Biochemist: The target is a bacterial arsenate reductase, with this sequence: MTAEPVIIWHNPRCSKSRGALKILEERGVPHEVRLYLENPPSVAEIEDVMAKLGITDPRQMMRKKEPEYRELGLQDADRAQLIRAMAEHPRLIERPILIREDRAIIARPPELAEDFLAA

The starting minibinder, 89 residues long, is: SEELWRHLVAFRDMMSEFQYHGRLTRRALRRRLREFRRAIRSVRGLSRRERRMYFRKARKLERVFRRALRRGSADEADYDAVLDIFNED

Predicted starting complex, target first:
Amino acid sequence: MTAEPVIIWHNPRCSKSRGALKILEERGVPHEVRLYLENPPSVAEIEDVMAKLGITDPRQMMRKKEPEYRELGLQDADRAQLIRAMAEHPRLIERPILIREDRAIIARPPELAEDFLAA
Amino acid sequence: SEELWRHLVAFRDMMSEFQYHGRLTRRALRRRLREFRRAIRSVRGLSRRERRMYFRKARKLERVFRRALRRGSADEADYDAVLDIFNED
Repeated sequence: MTAEPVIIWHNPRCSKSRGALKILEERGVPHEVRLYLENPPSVAEIEDVMAKLGITDPRQMMRKKEPEYRELGLQDADRAQLIRAMAEHPRLIERPILIREDRAIIARPPELAEDFLAA
Repeated sequence: SEELWRHLVAFRDMMSEFQYHGRLTRRALRRRLREFRRAIRSVRGLSRRERRMYFRKARKLERVFRRALRRGSADEADYDAVLDIFNED
């Protein structure tokens, strides 16, 4: 079985996102960088990542302090509305997310990337 | 108040623009702060306690932005500090 690259949903202006990317680079792990703020994930991609994260509540991968969370009334939104909101407003997405095959993590702190790679 | 909330969102946008594109000047910051403080004084229906809260937010925002300007750049910590200020009571 050929090892799949790790996909990192990356924000270069986030220290934790840079930290996780640095771990991938220092370990020589094949990886692909997704600049998700420039190339937003689709609803389908977000659903896929939720499954890989092992979460059913989209709020578990959201940045609820962003003003859009309040402005869009997301505290009262249903699952479909939350996923759509992340696709339309990608700054709502918590970062970094490391994805490989059927698994994903939110690497906060970045050192969780080590455990992810070891599994 | 929705007017004051819109001013706070404008600060988030200003920090984001500085973070991603490096665009912010001391003049632009002073103008934004002046406009916000003017709005705090003039918005009707605000209690004295609420006005003090918004003036406190203005002072904290000024400090965060001035620190980032001294560095010549902004990072996630600066952006998150702006969001934390928004969400304080």

How does it sit?

Structural biologist: All the structures and binding outcomes here are computed, not measured. The binder uses helices 1 and 4. From helix 1, Trp5, Val9 and Arg12 meet the target's stretch from Glu66 to Glu71, while Gln19 and Tyr20 reach its Arg13 loop. Helix 4 runs from that loop past the target's Arg63, Lys65 and Glu66. Each mutant is compared with the parent, the best design so far.

Biochemist: What happens with Y20N and N87H together?

Structural biologist: Tyr20 hydrogen-bonds to the target's Asn11 and rests against Arg13, while Asn87 bonds to the backbone of its Lys65. The mutant ranks higher and becomes the parent. Asn20 hydrogen-bonds to Arg13, and His87 keeps the backbone bond while also leaning on Lys65. Either could explain the gain, which comes despite Gln19 and Glu76 losing some hydrogen bonds to the Arg13 loop.

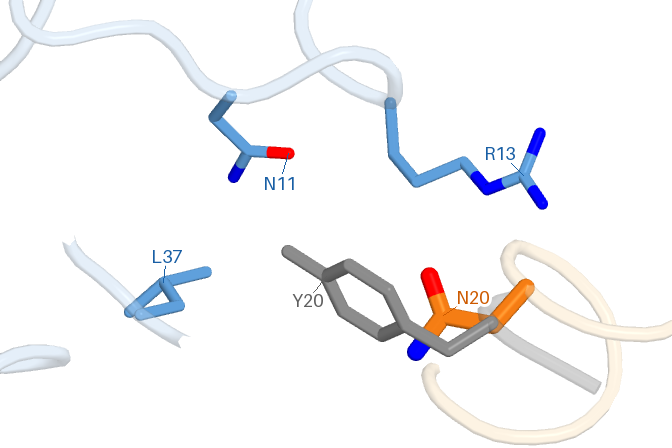
Y20N beside the target's Asn11, Arg13 and Leu37, with the old side chain gray, the new one orange and target residues blue. In every panel, a dashed line is a polar contact in that particular model; the text goes by what most predictions agree on, which may be fewer bonds.

Biochemist: And R12E, in helix 1?

Structural biologist: Arg12 forms salt bridges with the target's Glu66 and Glu68 and touches Pro67, though it also lies near the like-charged Arg91. The predicted effect is strongly negative, and the mutant cannot be placed reliably. Reversing the charge probably turns two attractions into repulsions.

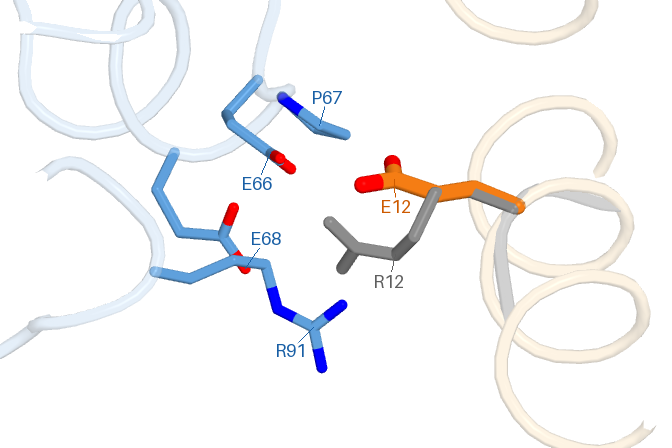
R12E laid onto the parent's pose, near the target's Glu66, Pro67, Glu68 and Arg91.

Biochemist: What does F86I do?

Structural biologist: Phe86, in helix 4, lies against the target's Pro67. The predicted effect is about neutral, so the parent stays. Ile86 has no lasting contact with the target, while the binder's Ser16 gains a hydrogen bond to Arg91 and Glu76 one to the Ser15 backbone. The ring's contact seems dispensable.

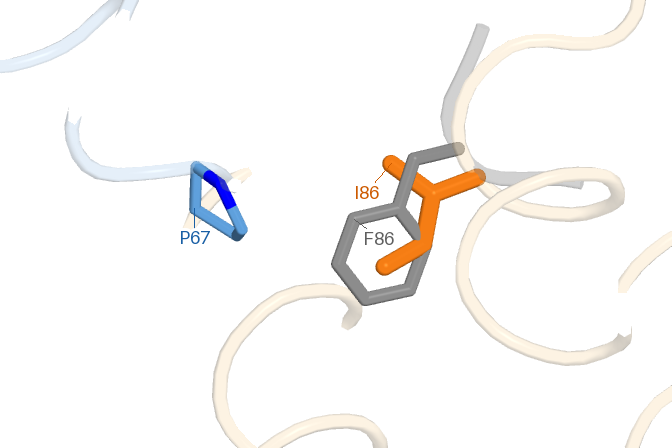
F86I next to the target's Pro67.

Biochemist: How about Y79V, in the same helix?

Structural biologist: Tyr79 hydrogen-bonds to the target's Glu66 and Arg91, and lies against Glu66. This mutant is expected to be a much weaker binder, and its position on the target is uncertain. Valine presumably lacks both the reach and the hydroxyl needed to link those two charged residues.

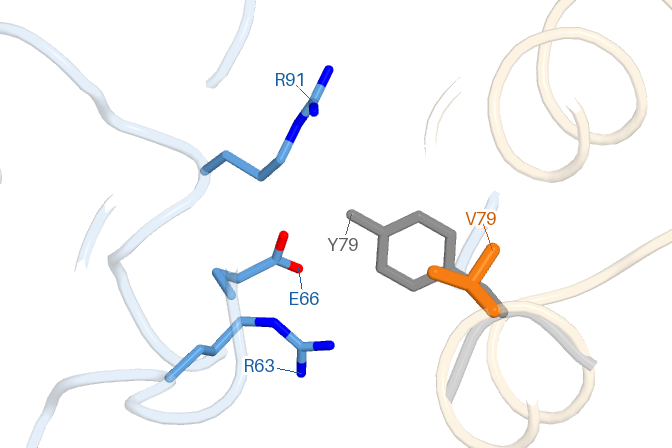
Y79V with the target's Arg63, Glu66 and Arg91.

Biochemist: And A10V?

Structural biologist: Ala10, in helix 1, makes no consistent contact with the target. The mutant ranks about level with the parent and is not kept. Val10 doesn't engage the target either, which likely explains the indifference, although Glu76 picks up a bond to the target's Ser15 backbone.

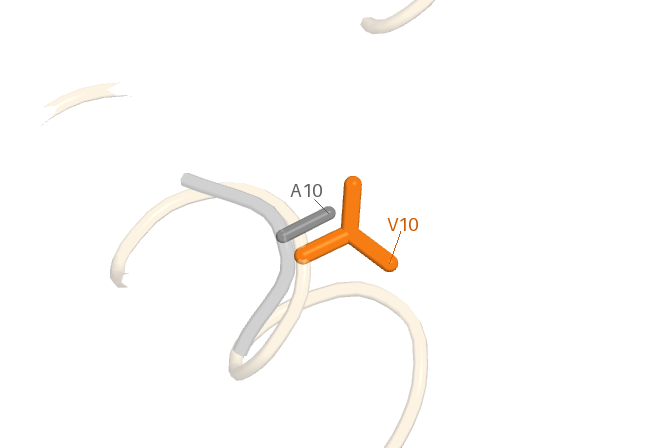
A10V, with no target residue close enough to be drawn.

Biochemist: What comes of E76Q?

Structural biologist: In the parent, Glu76 of helix 4 touches the target's Cys14 and forms a salt bridge with Arg108. The mutant ranks lower. Gln76 touches Cys14 and Arg95 and makes a backbone-to-backbone bond with Arg13, but the salt bridge is gone, as is Gln19's bond to the Arg13 backbone. With so many target arginines around, a negative charge probably suits this spot better than a neutral amide.

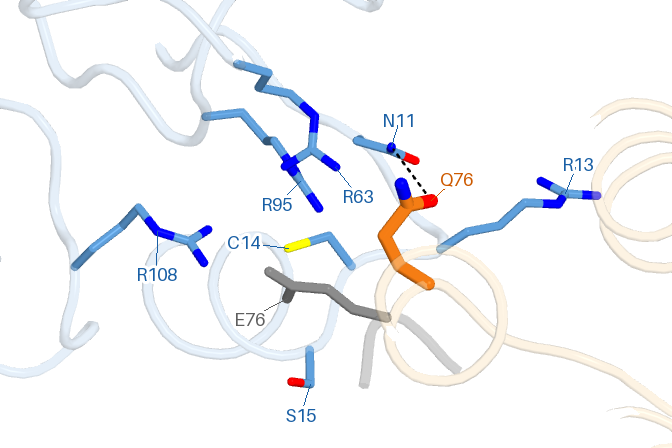
E76Q among the target's Arg13, Cys14, Arg95 and Arg108.

Biochemist: One turn along that helix, what about D80L?

Structural biologist: Asp80 makes a salt bridge with the target's Arg63. The predicted effect is large and negative, with no trustworthy pose for the complex. Leucine is branched much like aspartate but has no charge, so it likely leaves the arginine facing a greasy group instead of a partner.

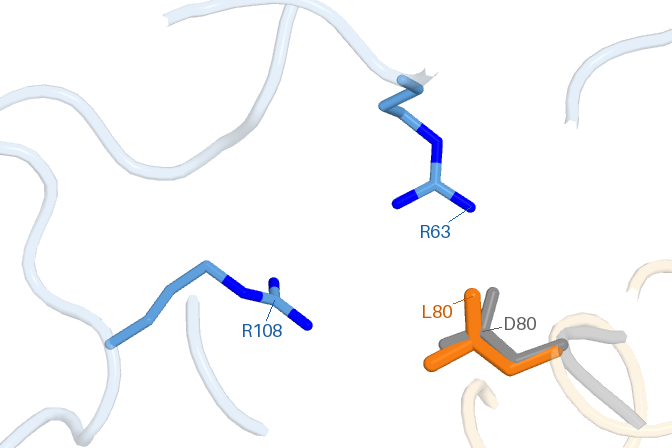
D80L laid onto the parent's pose, near the target's Arg63 and Arg108.

Biochemist: How does W5Y fare?

Structural biologist: Trp5, early in helix 1, lies against the target's Pro67 and Arg70 and hydrogen-bonds to Glu71. The mutant is expected to be a weaker binder. Tyr5 still bonds to Glu71 and touches both it and Arg70, but it trades the packing against Pro67 for a bond to that residue's backbone. The broader indole may simply cover the proline better.

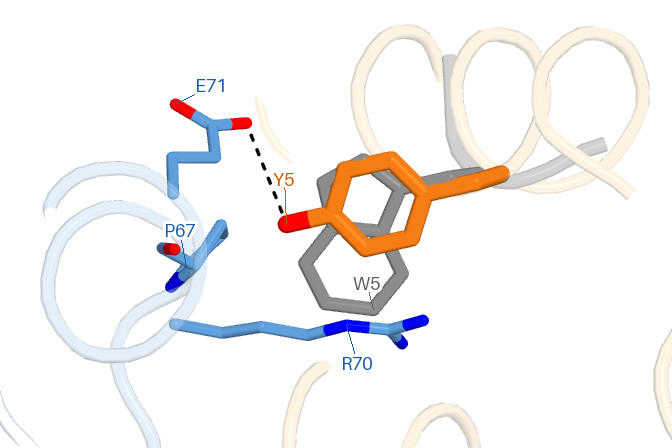
W5Y against the target's Pro67, Arg70 and Glu71.

Biochemist: And S16Q, further along helix 1?

Structural biologist: Ser16 only grazes the target's Arg91. The predicted effect is positive, and this mutant becomes the parent. Gln16 also just grazes Arg91, so its own contacts don't explain the gain. Elsewhere, Glu76 gains contact and a hydrogen bond with the target's Asn11, plus a backbone bond with Arg13, while giving up Arg108. The binder's Arg12 no longer sits close to Arg91, and Gln19 loses its bond to the Arg13 backbone. The benefit may come from this resettling.

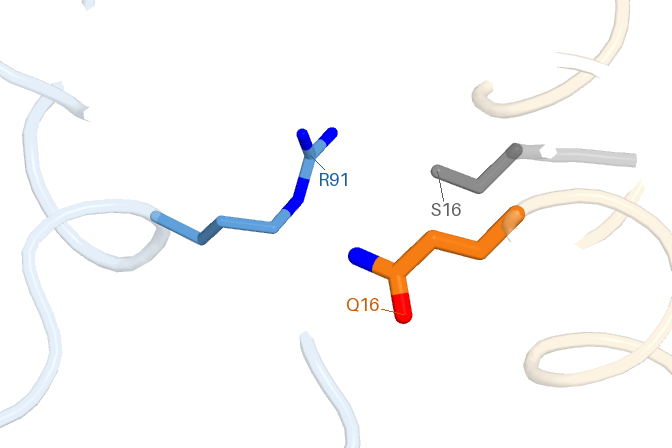
S16Q near the target's Arg91.

Biochemist: What about Q19M?

Structural biologist: By now Gln19 only rests against the target's Arg13. The mutant is expected to be a much stronger binder and takes over as parent. Met19 keeps that contact and adds a hydrogen bond to Arg13 through its own backbone. A flexible, nonpolar side chain plausibly fits along the arginine's hydrocarbon stem, without the cost of drawing an amide out of water.

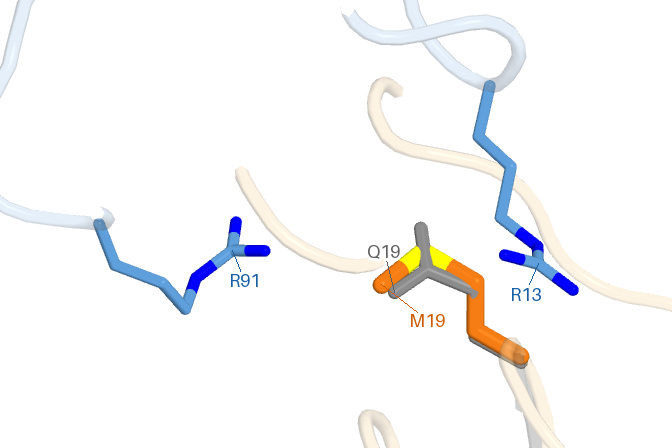
Q19M beside the target's Arg13 and Arg91.

Biochemist: What does Y79M do?

Structural biologist: Tyr79 now touches and hydrogen-bonds to both Glu66 and Arg91 of the target. The mutant ranks lower. Met79 merely brushes Arg91. The binder's Asp75 and Glu76 gain contacts with Arg13 and Arg95, but Val9 leaves Pro67, Asp80 loses a salt bridge with Arg95, and Arg12 is near Arg91 again. Methionine's length may make it less damaging than valine, but neither supplies tyrosine's ring or hydroxyl.

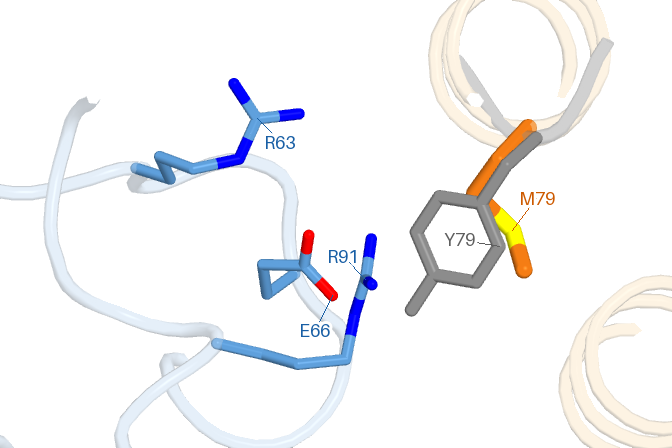
Y79M with the target's Arg63, Glu66 and Arg91.

Biochemist: And V9A combined with N20Y?

Structural biologist: Val9 sits against the target's Pro67, and the backbone of Asn20 hydrogen-bonds to Arg13. The predicted effect is negative. Ala9 loses the proline and only skims Glu71. Tyr20 lies against Arg13 and bonds to Arg91, but the backbone bonds to Arg13 from both binder positions 19 and 20 disappear. The cost could arise at either site.

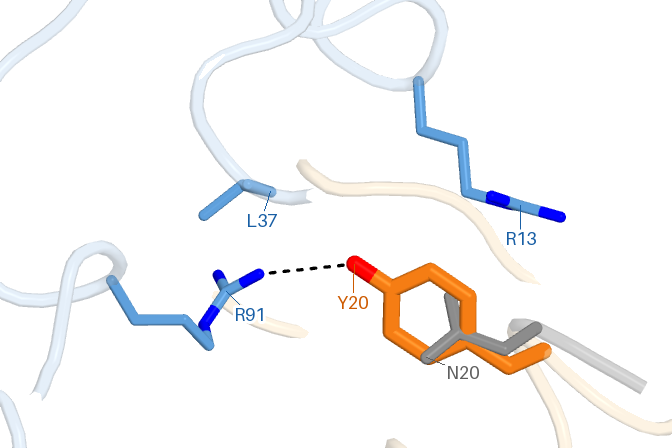
N20Y near the target's Arg13, Leu37 and Arg91.

Biochemist: What if N20Y is paired with D80E?

Structural biologist: Asn20 has that backbone bond, and Asp80 bridges the target's Arg63 and Arg95. This mutant ranks lower than the parent. Glu80 keeps both salt bridges, while Tyr20 again swaps the backbone bond for contact with Arg13 and a bond to Arg91. Tyrosine is common to both pairs, which casts suspicion on it, but it never changes alone, and the longer acid could also fit less well.

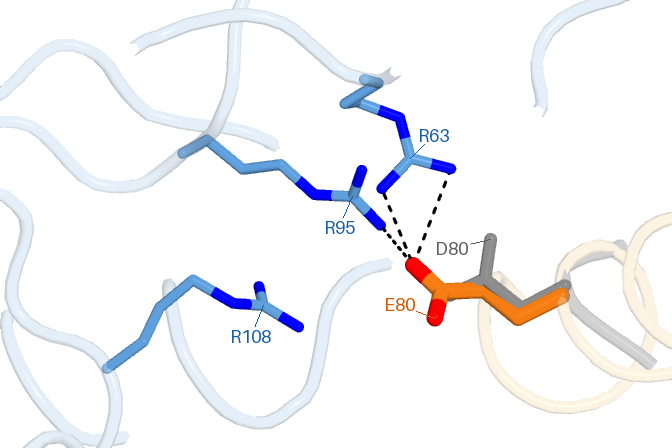
D80E with the target's Arg63, Arg95 and Arg108.

Biochemist: And D80Y by itself?

Structural biologist: It replaces the aspartate that pairs with the target's Arg63 and Arg95. The mutant is expected to be a far weaker binder, and no dependable pose emerges. As with leucine, the missing charge is the likely cause, and the bulky ring may add crowding.

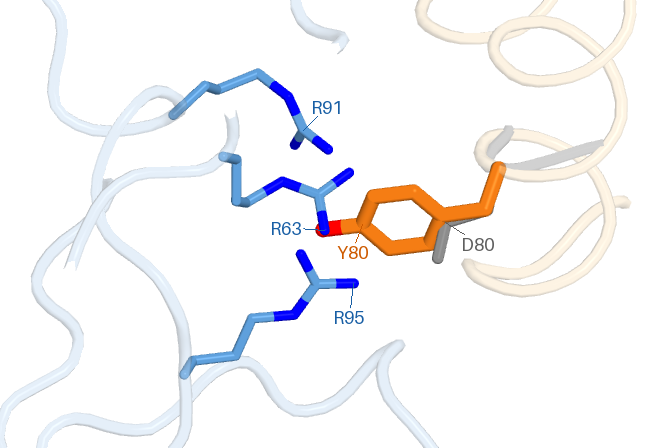
D80Y laid onto the parent's pose, near the target's Arg63, Arg91 and Arg95.

Biochemist: How does M19I compare?

Structural biologist: Met19 lies along the target's Arg13 and bonds to it through the backbone. The predicted effect is negative. Ile19 keeps both interactions, although Glu76 loses its hydrogen bond to the target's Asn11. The contacts explain little here, but being nonpolar seems not to be enough, and methionine's unbranched reach may matter.

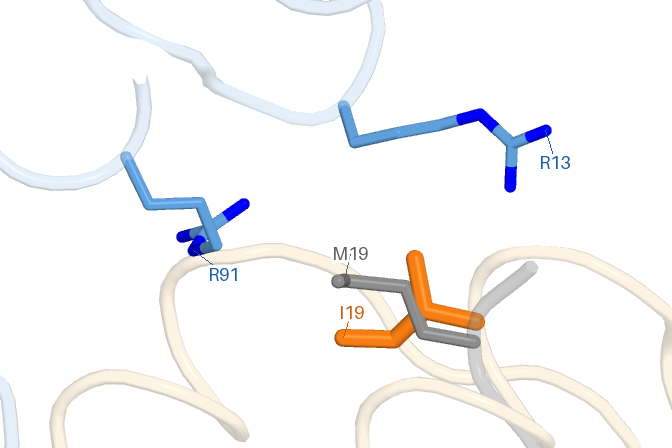
M19I beside the target's Arg13 and Arg91.

Biochemist: What about R12N with D75N?

Structural biologist: Arg12 pairs with the target's Glu66 and Glu68 and touches Pro67, while Asp75, in a binder loop, has only a glancing contact with Arg13. The mutant ranks much lower. Asn12 still touches Pro67 but makes neither salt bridge, and Val9 loses the proline. Asn75 stays as marginal as Asp75. Given R12E, the lost arginine is the likelier cause, though the two mutations aren't separated.

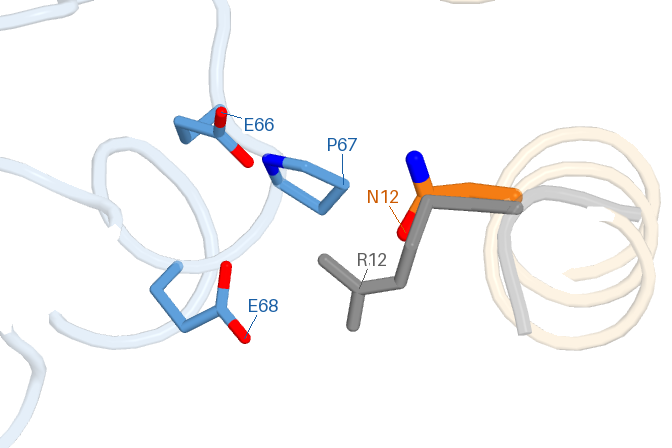
R12N facing the target's Glu66, Pro67 and Glu68.

Biochemist: So which design is best overall?

Structural biologist: The one carrying S16Q, Q19M, Y20N and N87H. It is expected to be a much stronger binder than the starting design, and its interface is predicted with confidence. Its sequence is: SEELWRHLVAFRDMMQEFMNHGRLTRRALRRRLREFRRAIRSVRGLSRRERRMYFRKARKLERVFRRALRRGSADEADYDAVLDIFHED

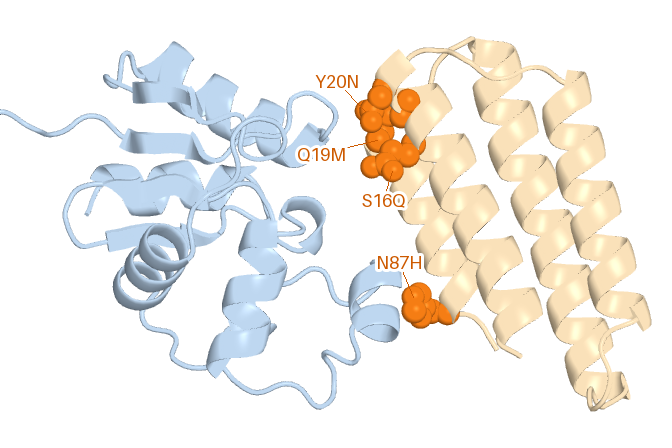
The final complex, with the target pale blue, the binder pale orange and side chains that differ from the start as orange spheres.

Biochemist: What does this target want from a binder?

Structural biologist: The predictions favor matching its charges patch by patch. That means Arg12 facing the target's Glu66 and Glu68, and acids at binder positions 76 and 80 facing its arginines, Glu76 with Arg91 and Arg95, and Asp80 with Arg63 and Arg95. Tyr79 links the target's Glu66 and Arg91 with its ring and hydroxyl.

Around the target's Pro67, they favor the broad ring of Trp5, with Val9 and Leu83 alongside. At its Arg13, they favor flexible, nonpolar Met19, probably with a small polar neighbor such as Asn20. Gln16 seems to help indirectly. The binder's Glu2 meets Arg70, and Asp84 and His87 meet Lys65, though none is varied alone.

They disfavor removing or reversing the charges at positions 12, 76 and 80, aliphatic side chains at 79, a smaller ring at 5 and a branched side chain at 19. Positions 10 and 86 tolerate the nonpolar swaps tried, with no predicted gain.